# Exploring substitutions in a minibinder against a HEAT repeat protein

The target is a HEAT repeat domain-containing protein from Streptomycetaceae: MAAAHDWARADVPWLAALGADVLADHPGPEALPGLVNELVGQWSAREWCGPDRTARRLARFGPDAAEAAPCLRRFWLHTPHSYERTAYLRALAAIDRDGLEHLYAESLWDCEETTRLLGIASAPTGPETLGRIAVLRDDPMETPEVRAAARTRLAAPTGSG

The starting design is a 63-residue minibinder: MTKEEFKEARQIVSMARRWMKYNGITDFNDVETVEEALEEFLEEYGLEDKFDFDEEELLAYIR

Backbone model:
Amino acid sequence: MAAAHDWARADVPWLAALGADVLADHPGPEALPGLVNELVGQWSAREWCGPDRTARRLARFGPDAAEAAPCLRRFWLHTPHSYERTAYLRALAAIDRDGLEHLYAESLWDCEETTRLLGIASAPTGPETLGRIAVLRDDPMETPEVRAAARTRLAAPTGSG
Amino acid sequence: MTKEEFKEARQIVSMARRWMKYNGITDFNDVETVEEALEEFLEEYGLEDKFDFDEEELLAYIR
Repeated sequence: MAAAHDWARADVPWLAALGADVLADHPGPEALPGLVNELVGQWSAREWCGPDRTARRLARFGPDAAEAAPCLRRFWLHTPHSYERTAYLRALAAIDRDGLEHLYAESLWDCEETTRLLGIASAPTGPETLGRIAVLRDDPMETPEVRAAARTRLAAPTGSG
Repeated sequence: MTKEEFKEARQIVSMARRWMKYNGITDFNDVETVEEALEEFLEEYGLEDKFDFDEEELLAYIR
């Protein structure tokens, strides 16, 4: 952190940008209202690139960032940038853990490997979910990592162990 | 089906499922409803002839 403060004040543009970026990833509590406003503004402007970074910063506040949760859910649902969807789900998990079951279940059909892995780990136990996870386990077109995670989840006793 | 075709199908499926849920479809076992919704989705997004796999394959992956 101390080095990042020095970098952010440098006259060298790339070093200043690096320092600002590192500081922005470790926000103090006074940054929270600004981050919420940033996320809402990004949604209003339909800025699809960048809110994943805002979401990661908000996640560091945990439940104190609860005001951001509705906007994070909108981004999760509507973003055309599938590779950013994982960040929104992870941020919601840190901020507003209740009511994510359907997002995790839907993650089992996601096009992004990391999102499918989150779904395998966290989707609710039930016949539909376990059935979908078994499809992923047995799919020769699926990645080895997803197949292994699916196998592990299905080998666990009913109910999270 | 090639790995590239499968990846594309998965992207289309992911989009379609979100669109269907946004439009109030919650029972993916209702094959006729899902099939009709898939056709409407493909038409709305101009995807009817944009891939090398057929609608029946997509329908199988959606459910």

The site mixes acidic and nonpolar surfaces, and the binder meets it mainly with helix 1. Binder R10 forms salt bridges with target D139 and E142, R17 and K21 with target E106, and R18 with target D110. Binder F6, Q11 and Y22 rest against target M141, C111 and H78, respectively. Throughout, positions up to 63 belong to the binder and higher numbers to the target.

All structures and effects on binding described here are computed predictions, not laboratory measurements. Each candidate is built from the best design so far, the incumbent, and compared with it.

## 1. S14->A and I62->L

Grafting S14->A and I62->L onto the starting design is predicted to loosen its grip on the target. Binder S14 lies at the fringe of target R85, W109, D110 and C111, while I62, in helix 3, makes a backbone hydrogen bond to W109. Losing the serine hydroxyl or changing the branching at 62 could disturb this region, but the candidate cannot be placed reliably, so the cause stays open. Neither substitution is kept.

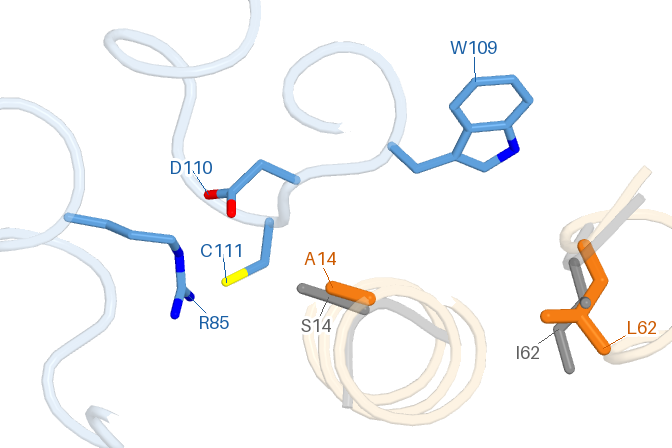
S14->A and I62->L near target R85, W109, D110 and C111, with old side chains gray, new ones orange and target residues blue. Throughout, dashed lines are the polar contacts of just the one model drawn; only those that persist from model to model count as bonds in the text.

## 2. R10->E and R17->M

If R10->E and R17->M go ahead, the incumbent is expected to remain the better binder. Glutamate puts a negative charge where binder R10 pairs with target D139 and E142. Methionine might still lean on target W109, but cannot replace the salt bridge from R17 to E106. No dependable bound model emerges, and lost charge pairing at either position is a plausible reason.

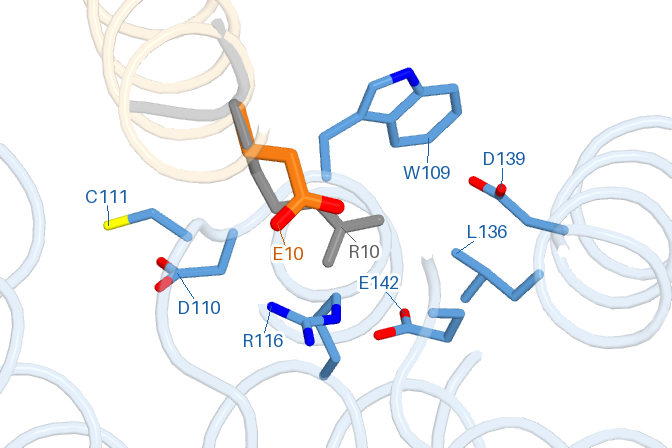
R10->E, overlaid on the earlier design's pose, near target R116, D139 and E142.

## 3. Q11->W and Y22->L

After Q11->W and Y22->L, the binder shows a large gain in predicted affinity. Tryptophan keeps the glutamine's contact with target C111, lies against P80 and hydrogen-bonds to the P80 backbone. An indole suits such a spot, offering both a flat face for the proline ring and an NH donor.

Further along helix 1, leucine retains the tyrosine's contact with target H78 and adds L77. Binder M15 now meets target T79 and P80, and R18 reaches W76, although R10 stops packing against R116. Broader nonpolar contact probably explains the gain, with the share of each substitution unknown. This candidate becomes the incumbent.

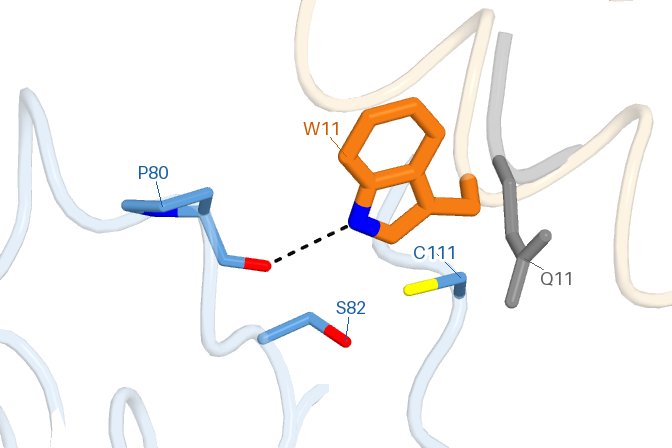
Q11->W beside target P80, S82 and C111.

## 4. R18->A and R63->M

Predicted binding strength for the R18->A and R63->M candidate is far lower than for the incumbent. Binder R18 lies against target W76, L77 and R85 and pairs with D110, whereas the terminal R63 only grazes W109. The candidate has no trustworthy placement. Alanine's lack of reach and charge is the likelier cause, given how much more R18 does at the interface.

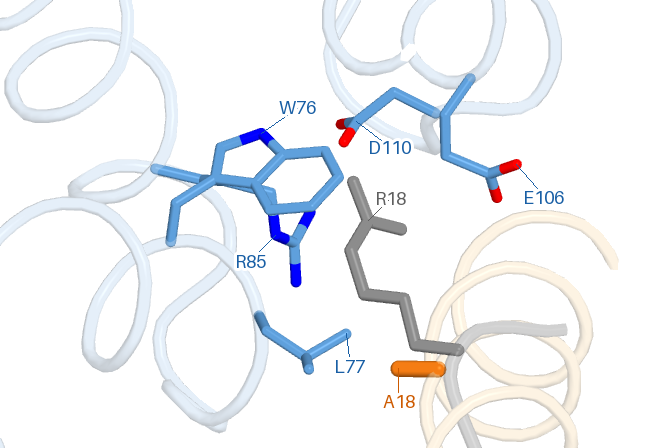
R18->A among target W76, L77, R85 and D110.

## 5. R18->K and R63->W

When R18->K and R63->W are introduced, modelled binding is weakened. Lysine keeps the arginine's partners, including target D110, and W63 merely brushes target W109 and R132. The differences appear elsewhere: binder W11 loses its hold on target P80, and S14 its hydrogen bond to R85. New packing by binder R10, S14 and K21 apparently fails to compensate. A candidate can preserve local contacts yet disturb its neighbours.

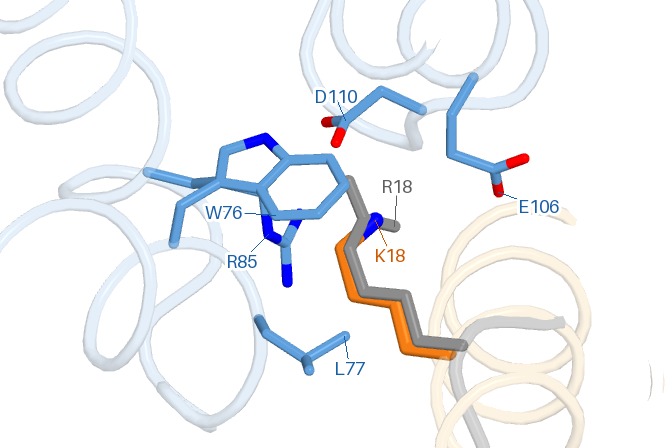
R18->K among target W76, L77, R85 and D110.

## 6. K50->E and R63->K

Grafting K50->E and R63->K onto the incumbent improves its predicted grip. Binder K63 makes a backbone hydrogen bond to target W109, which R63 hardly reaches. Loop position 50 has no persistent target contact with either side chain. The new bond may account for the improvement, though an indirect effect of E50 cannot be excluded. Both substitutions are carried forward.

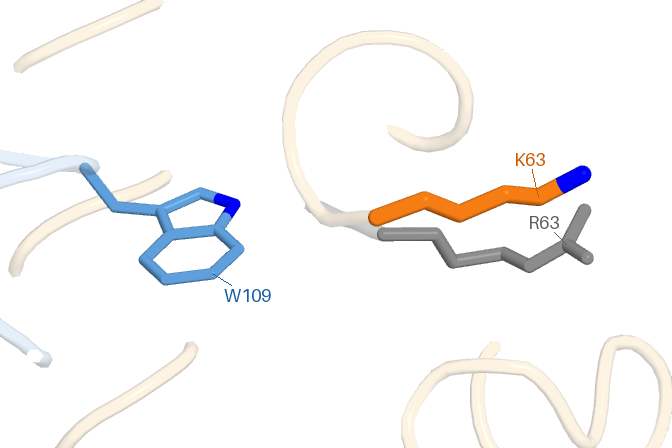
R63->K beside target W109.

## 7. S14->Y and K21->E

With S14->Y and K21->E, the incumbent is expected to stay the better binder by a wide margin. Binder S14 hydrogen-bonds to target R85, in a space that may be too tight for tyrosine. Glutamate at 21 swaps a salt bridge with target E106 for likely repulsion. Either could explain why no convincing complex is found.

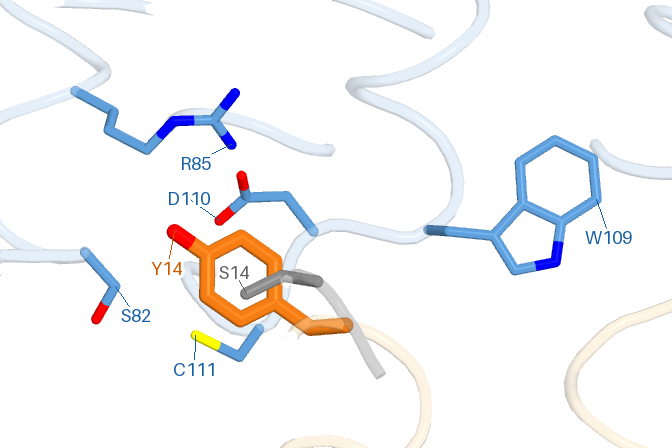
S14->Y near target S82, R85, W109 and D110.

## 8. W11->Q and L22->F

After W11->Q and L22->F, the binder shows a large loss in computed affinity. The restored glutamine touches target C111 but gives up the packing and hydrogen bond at P80, and binder M15 parts from target T79 and P80. Contacts gained by binder K3, S14 and K21 do not rescue the candidate. Since F22 still meets target L77, the damage seems to centre on position 11, although an aromatic ring at 22 may also fit less well.

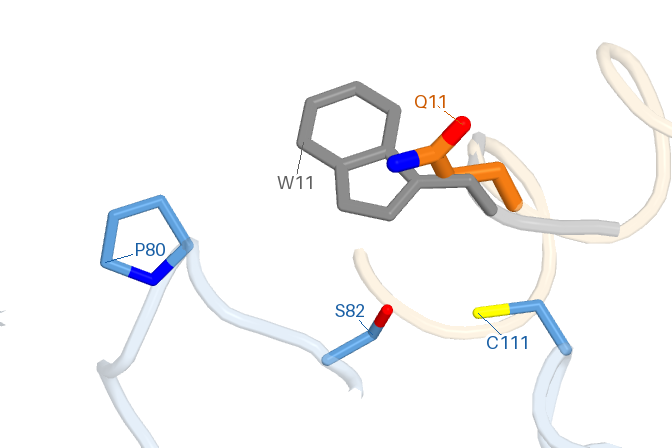
W11->Q beside target P80, S82 and C111.

## 9. W11->N and Y61->R

Modelled binding strength for the W11->N and Y61->R candidate is lower than for the incumbent. Asparagine keeps the target C111 contact and the hydrogen bond to the P80 backbone, and also bonds to R85, but no longer covers the proline. Binder M15 loses target T79, and R18 its packing against R85.

In helix 3, R61 replaces a marginal tyrosine contact with a salt bridge to target D139 and a backbone hydrogen bond to W109, while binder K7 pairs with target E112. These polar gains seem unable to replace the lost packing.

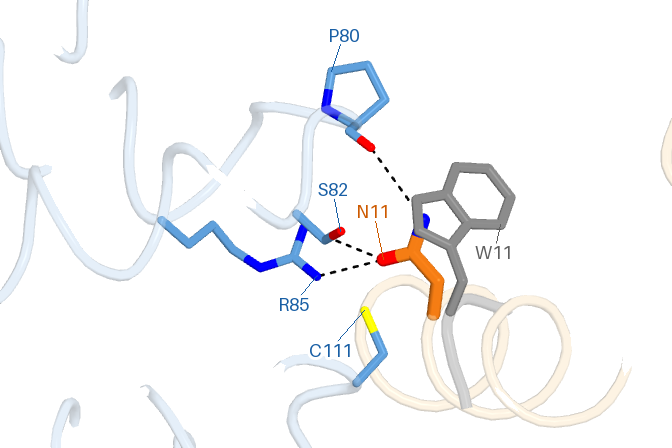
W11->N near target P80, S82, R85 and C111.

## 10. R18->L and K21->Q

When R18->L and K21->Q are introduced, predicted binding is greatly weakened. Leucine sits against target W76, L77 and E106, and glutamine hydrogen-bonds to H102 and E106, but their predecessors' salt bridges to D110 and E106 are gone. Binder W11, S14 and M15 also shed contacts. The acidic part of the site appears to prefer charged partners to neutral stand-ins.

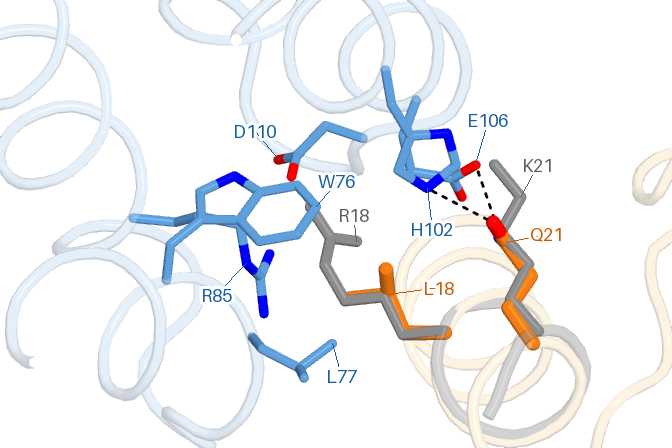
R18->L and K21->Q near target W76, L77, H102, E106 and D110.

## 11. K21->R and I62->L

If K21->R and I62->L go ahead, the incumbent is predicted to remain the stronger binder. Arginine preserves the salt bridge to target E106, but L62 loses the backbone hydrogen bond to target W109. Candidate 1 also contains I62->L, suggesting that side-chain shape here helps position the backbone, though the substitution is not tested alone in either.

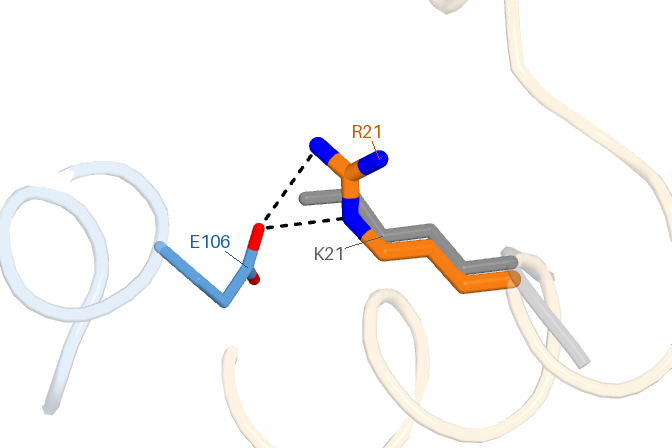
K21->R beside target E106.

## 12. F6->K and R18->W

After F6->K and R18->W, computed affinity falls steeply, and the binding arrangement is uncertain. Lysine brings a charge to the nonpolar contact between binder F6 and target M141. Tryptophan at 18 is bulky and cannot form a salt bridge with target D110. Both changes may contribute.

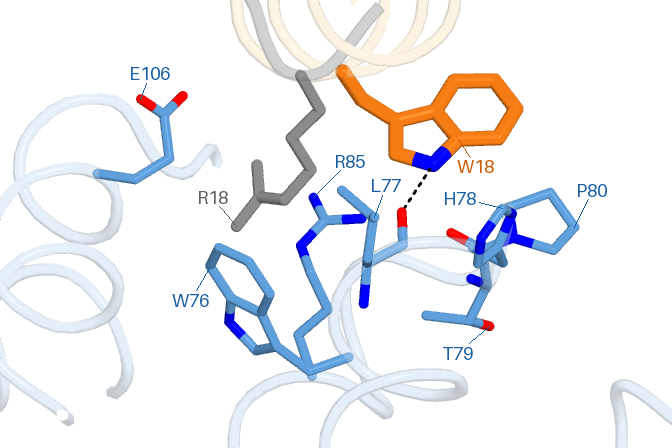
R18->W near target W76, L77, H78 and R85.

## 13. F6->I and R17->F

Predicted binding strength for the F6->I and R17->F candidate is far below the incumbent's. Binder R17 lies along target E106 and W109 while pairing with the E106 carboxylate, and phenylalanine could supply only the packing. Isoleucine keeps position 6 nonpolar, but its branching near the backbone may suit the helix or target M141 poorly. Without a reliable complex, these remain inferences.

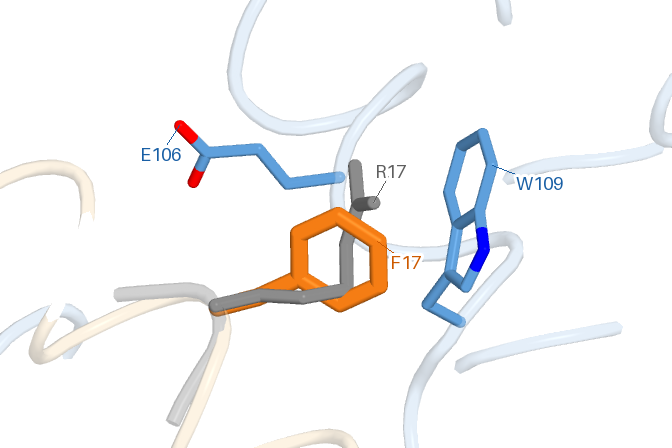
R17->F beside target E106 and W109.

## 14. R17->Y and K63->L

When R17->Y and K63->L are introduced, modelled binding is much weaker, with no well-defined placement. Tyrosine offers a hydroxyl but no positive charge for target E106, and replacing binder K63 may disturb its backbone bond to target W109. Together with candidates 2 and 13, this points to a need for charge at 17.

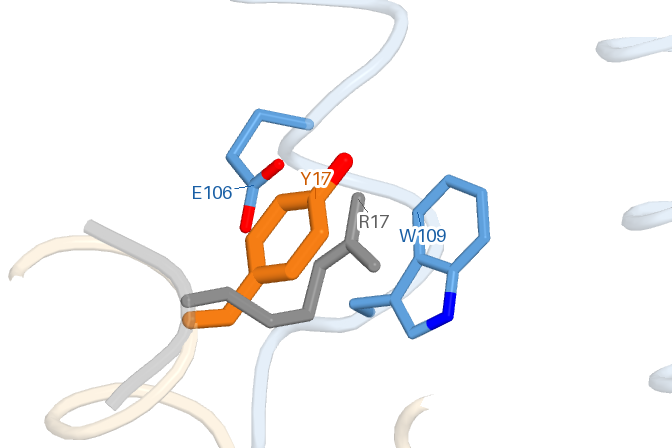
R17->Y, overlaid on the earlier design's pose, beside target E106 and W109.

## 15. T2->Q and R18->W

Grafting T2->Q and R18->W onto the incumbent is predicted to loosen its grip severely. Binder T2, in the opening loop, only skims target M141. Again no credible complex results, and with so peripheral a companion change, suspicion falls mainly on replacing R18 and its salt bridge to target D110.

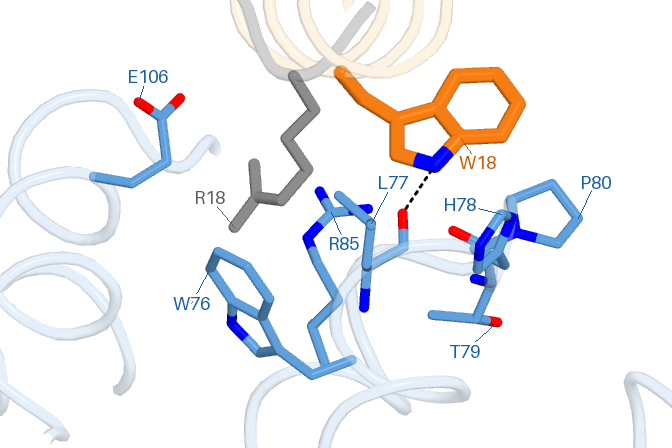
R18->W with target W76, L77, T79, P80 and R85.

## 16. F6->L and Y61->R

If F6->L and Y61->R go ahead, the incumbent is expected to be outperformed. Leucine maintains the nonpolar contact with target M141. R61 only brushes target W109, without the D139 salt bridge seen in candidate 9.

Elsewhere, binder K7 pairs with target E112, R18 hydrogen-bonds to the W76 backbone, and R10 is no longer close to the like-charged R132. Binder S14 loses its bond to target R85, and M15 its contact with T79. The substituted residues' own contacts do not explain the gain, which may come from a small resettling of helix 1. Both substitutions are kept.

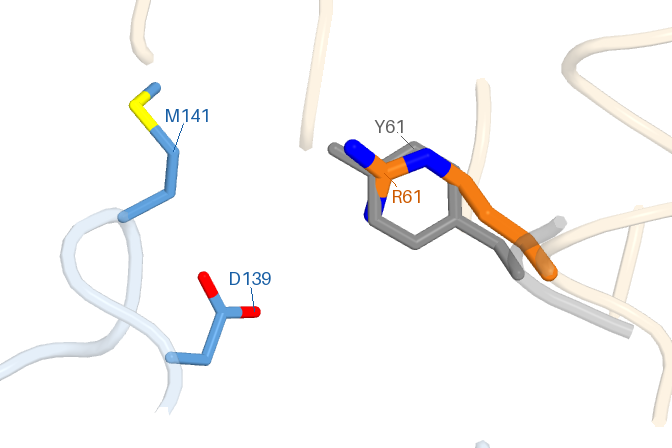
Y61->R near target D139 and M141.

## 17. L6->A and K21->G

After L6->A and K21->G, the binder shows a large loss in predicted affinity relative to the new incumbent. Alanine may be too short to reach target M141 as leucine does. Glycine removes the lysine's salt bridge to target E106 and tends to destabilize helices. The candidate's position is too uncertain to separate these effects.

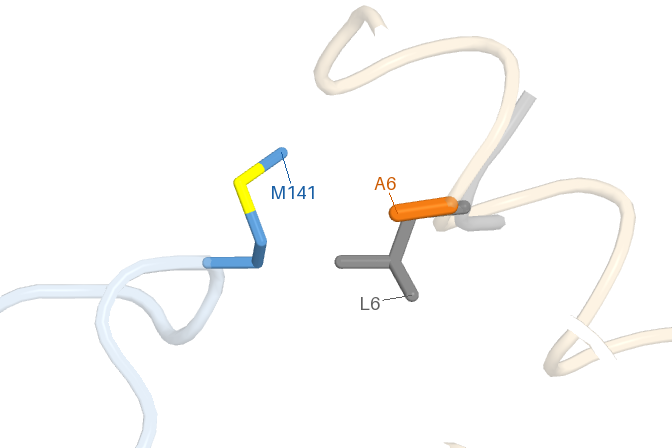
L6->A beside target M141.

## 18. R10->E and R18->K

Computed binding strength for the R10->E and R18->K candidate is far lower than for the incumbent, and no reliable arrangement is found. Lysine can pair with target D110, as in candidate 5, but may miss the arginine's bond to the W76 backbone. The stronger suspect is binder E10, which turns attraction to target D139 and E142 into probable repulsion.

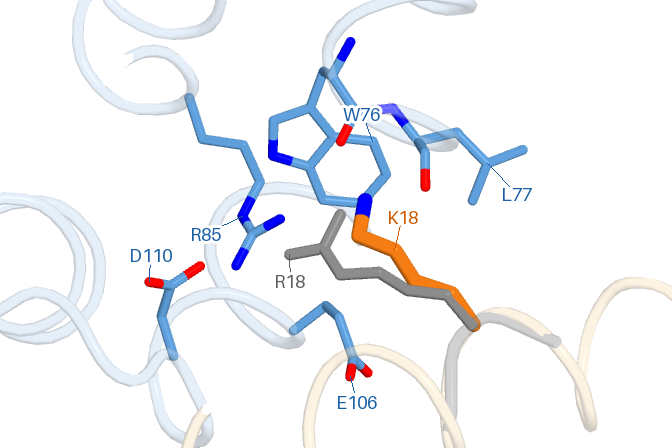
R18->K, overlaid on the earlier design's pose, among target W76, L77, R85 and D110.

## The resulting design

Candidate 16 is the overall best: MTKEELKEARWIVSMARRWMKLNGITDFNDVETVEEALEEFLEEYGLEDEFDFDEEELLARIK

It carries F6->L, Q11->W, Y22->L, K50->E, Y61->R and R63->K. Its interface is modelled with confidence, and it is predicted to bind far better than the starting design.

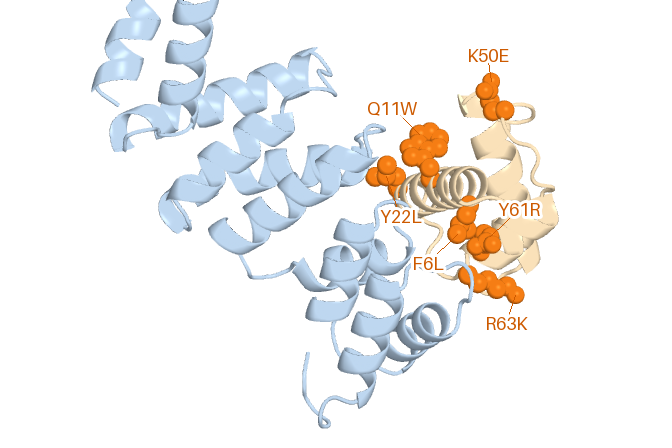
The whole final complex, with the target pale blue, the binder pale orange and side chains that differ from the start as orange spheres.

## What this target wants from a binder

The predictions favor a helix that presents positive charges to the target's acidic residues: binder R10 to D139 and E142, R17 and K21 to E106, R18 to D110, and K7 to E112. Arginine looks especially suitable at 18, where it combines charge, packing and a hydrogen bond to the target backbone.

They also favor nonpolar contacts along that helix: tryptophan at 11 against target P80 and C111, methionine at 15 beside P80, and leucines at 6 and 22 against M141 and L77. Near target W109, isoleucine at 62 and lysine at 63 accompany the better results, although their backbone bonds are not among the final model's main contacts.

The predictions argue against neutralizing or reversing the charges at binder positions 10, 17, 18 and 21, shrinking 11 to a polar side chain, crowding 14, or making 6 tiny or charged. Because every candidate changes a pair of residues, these preferences are firmest where different pairings agree.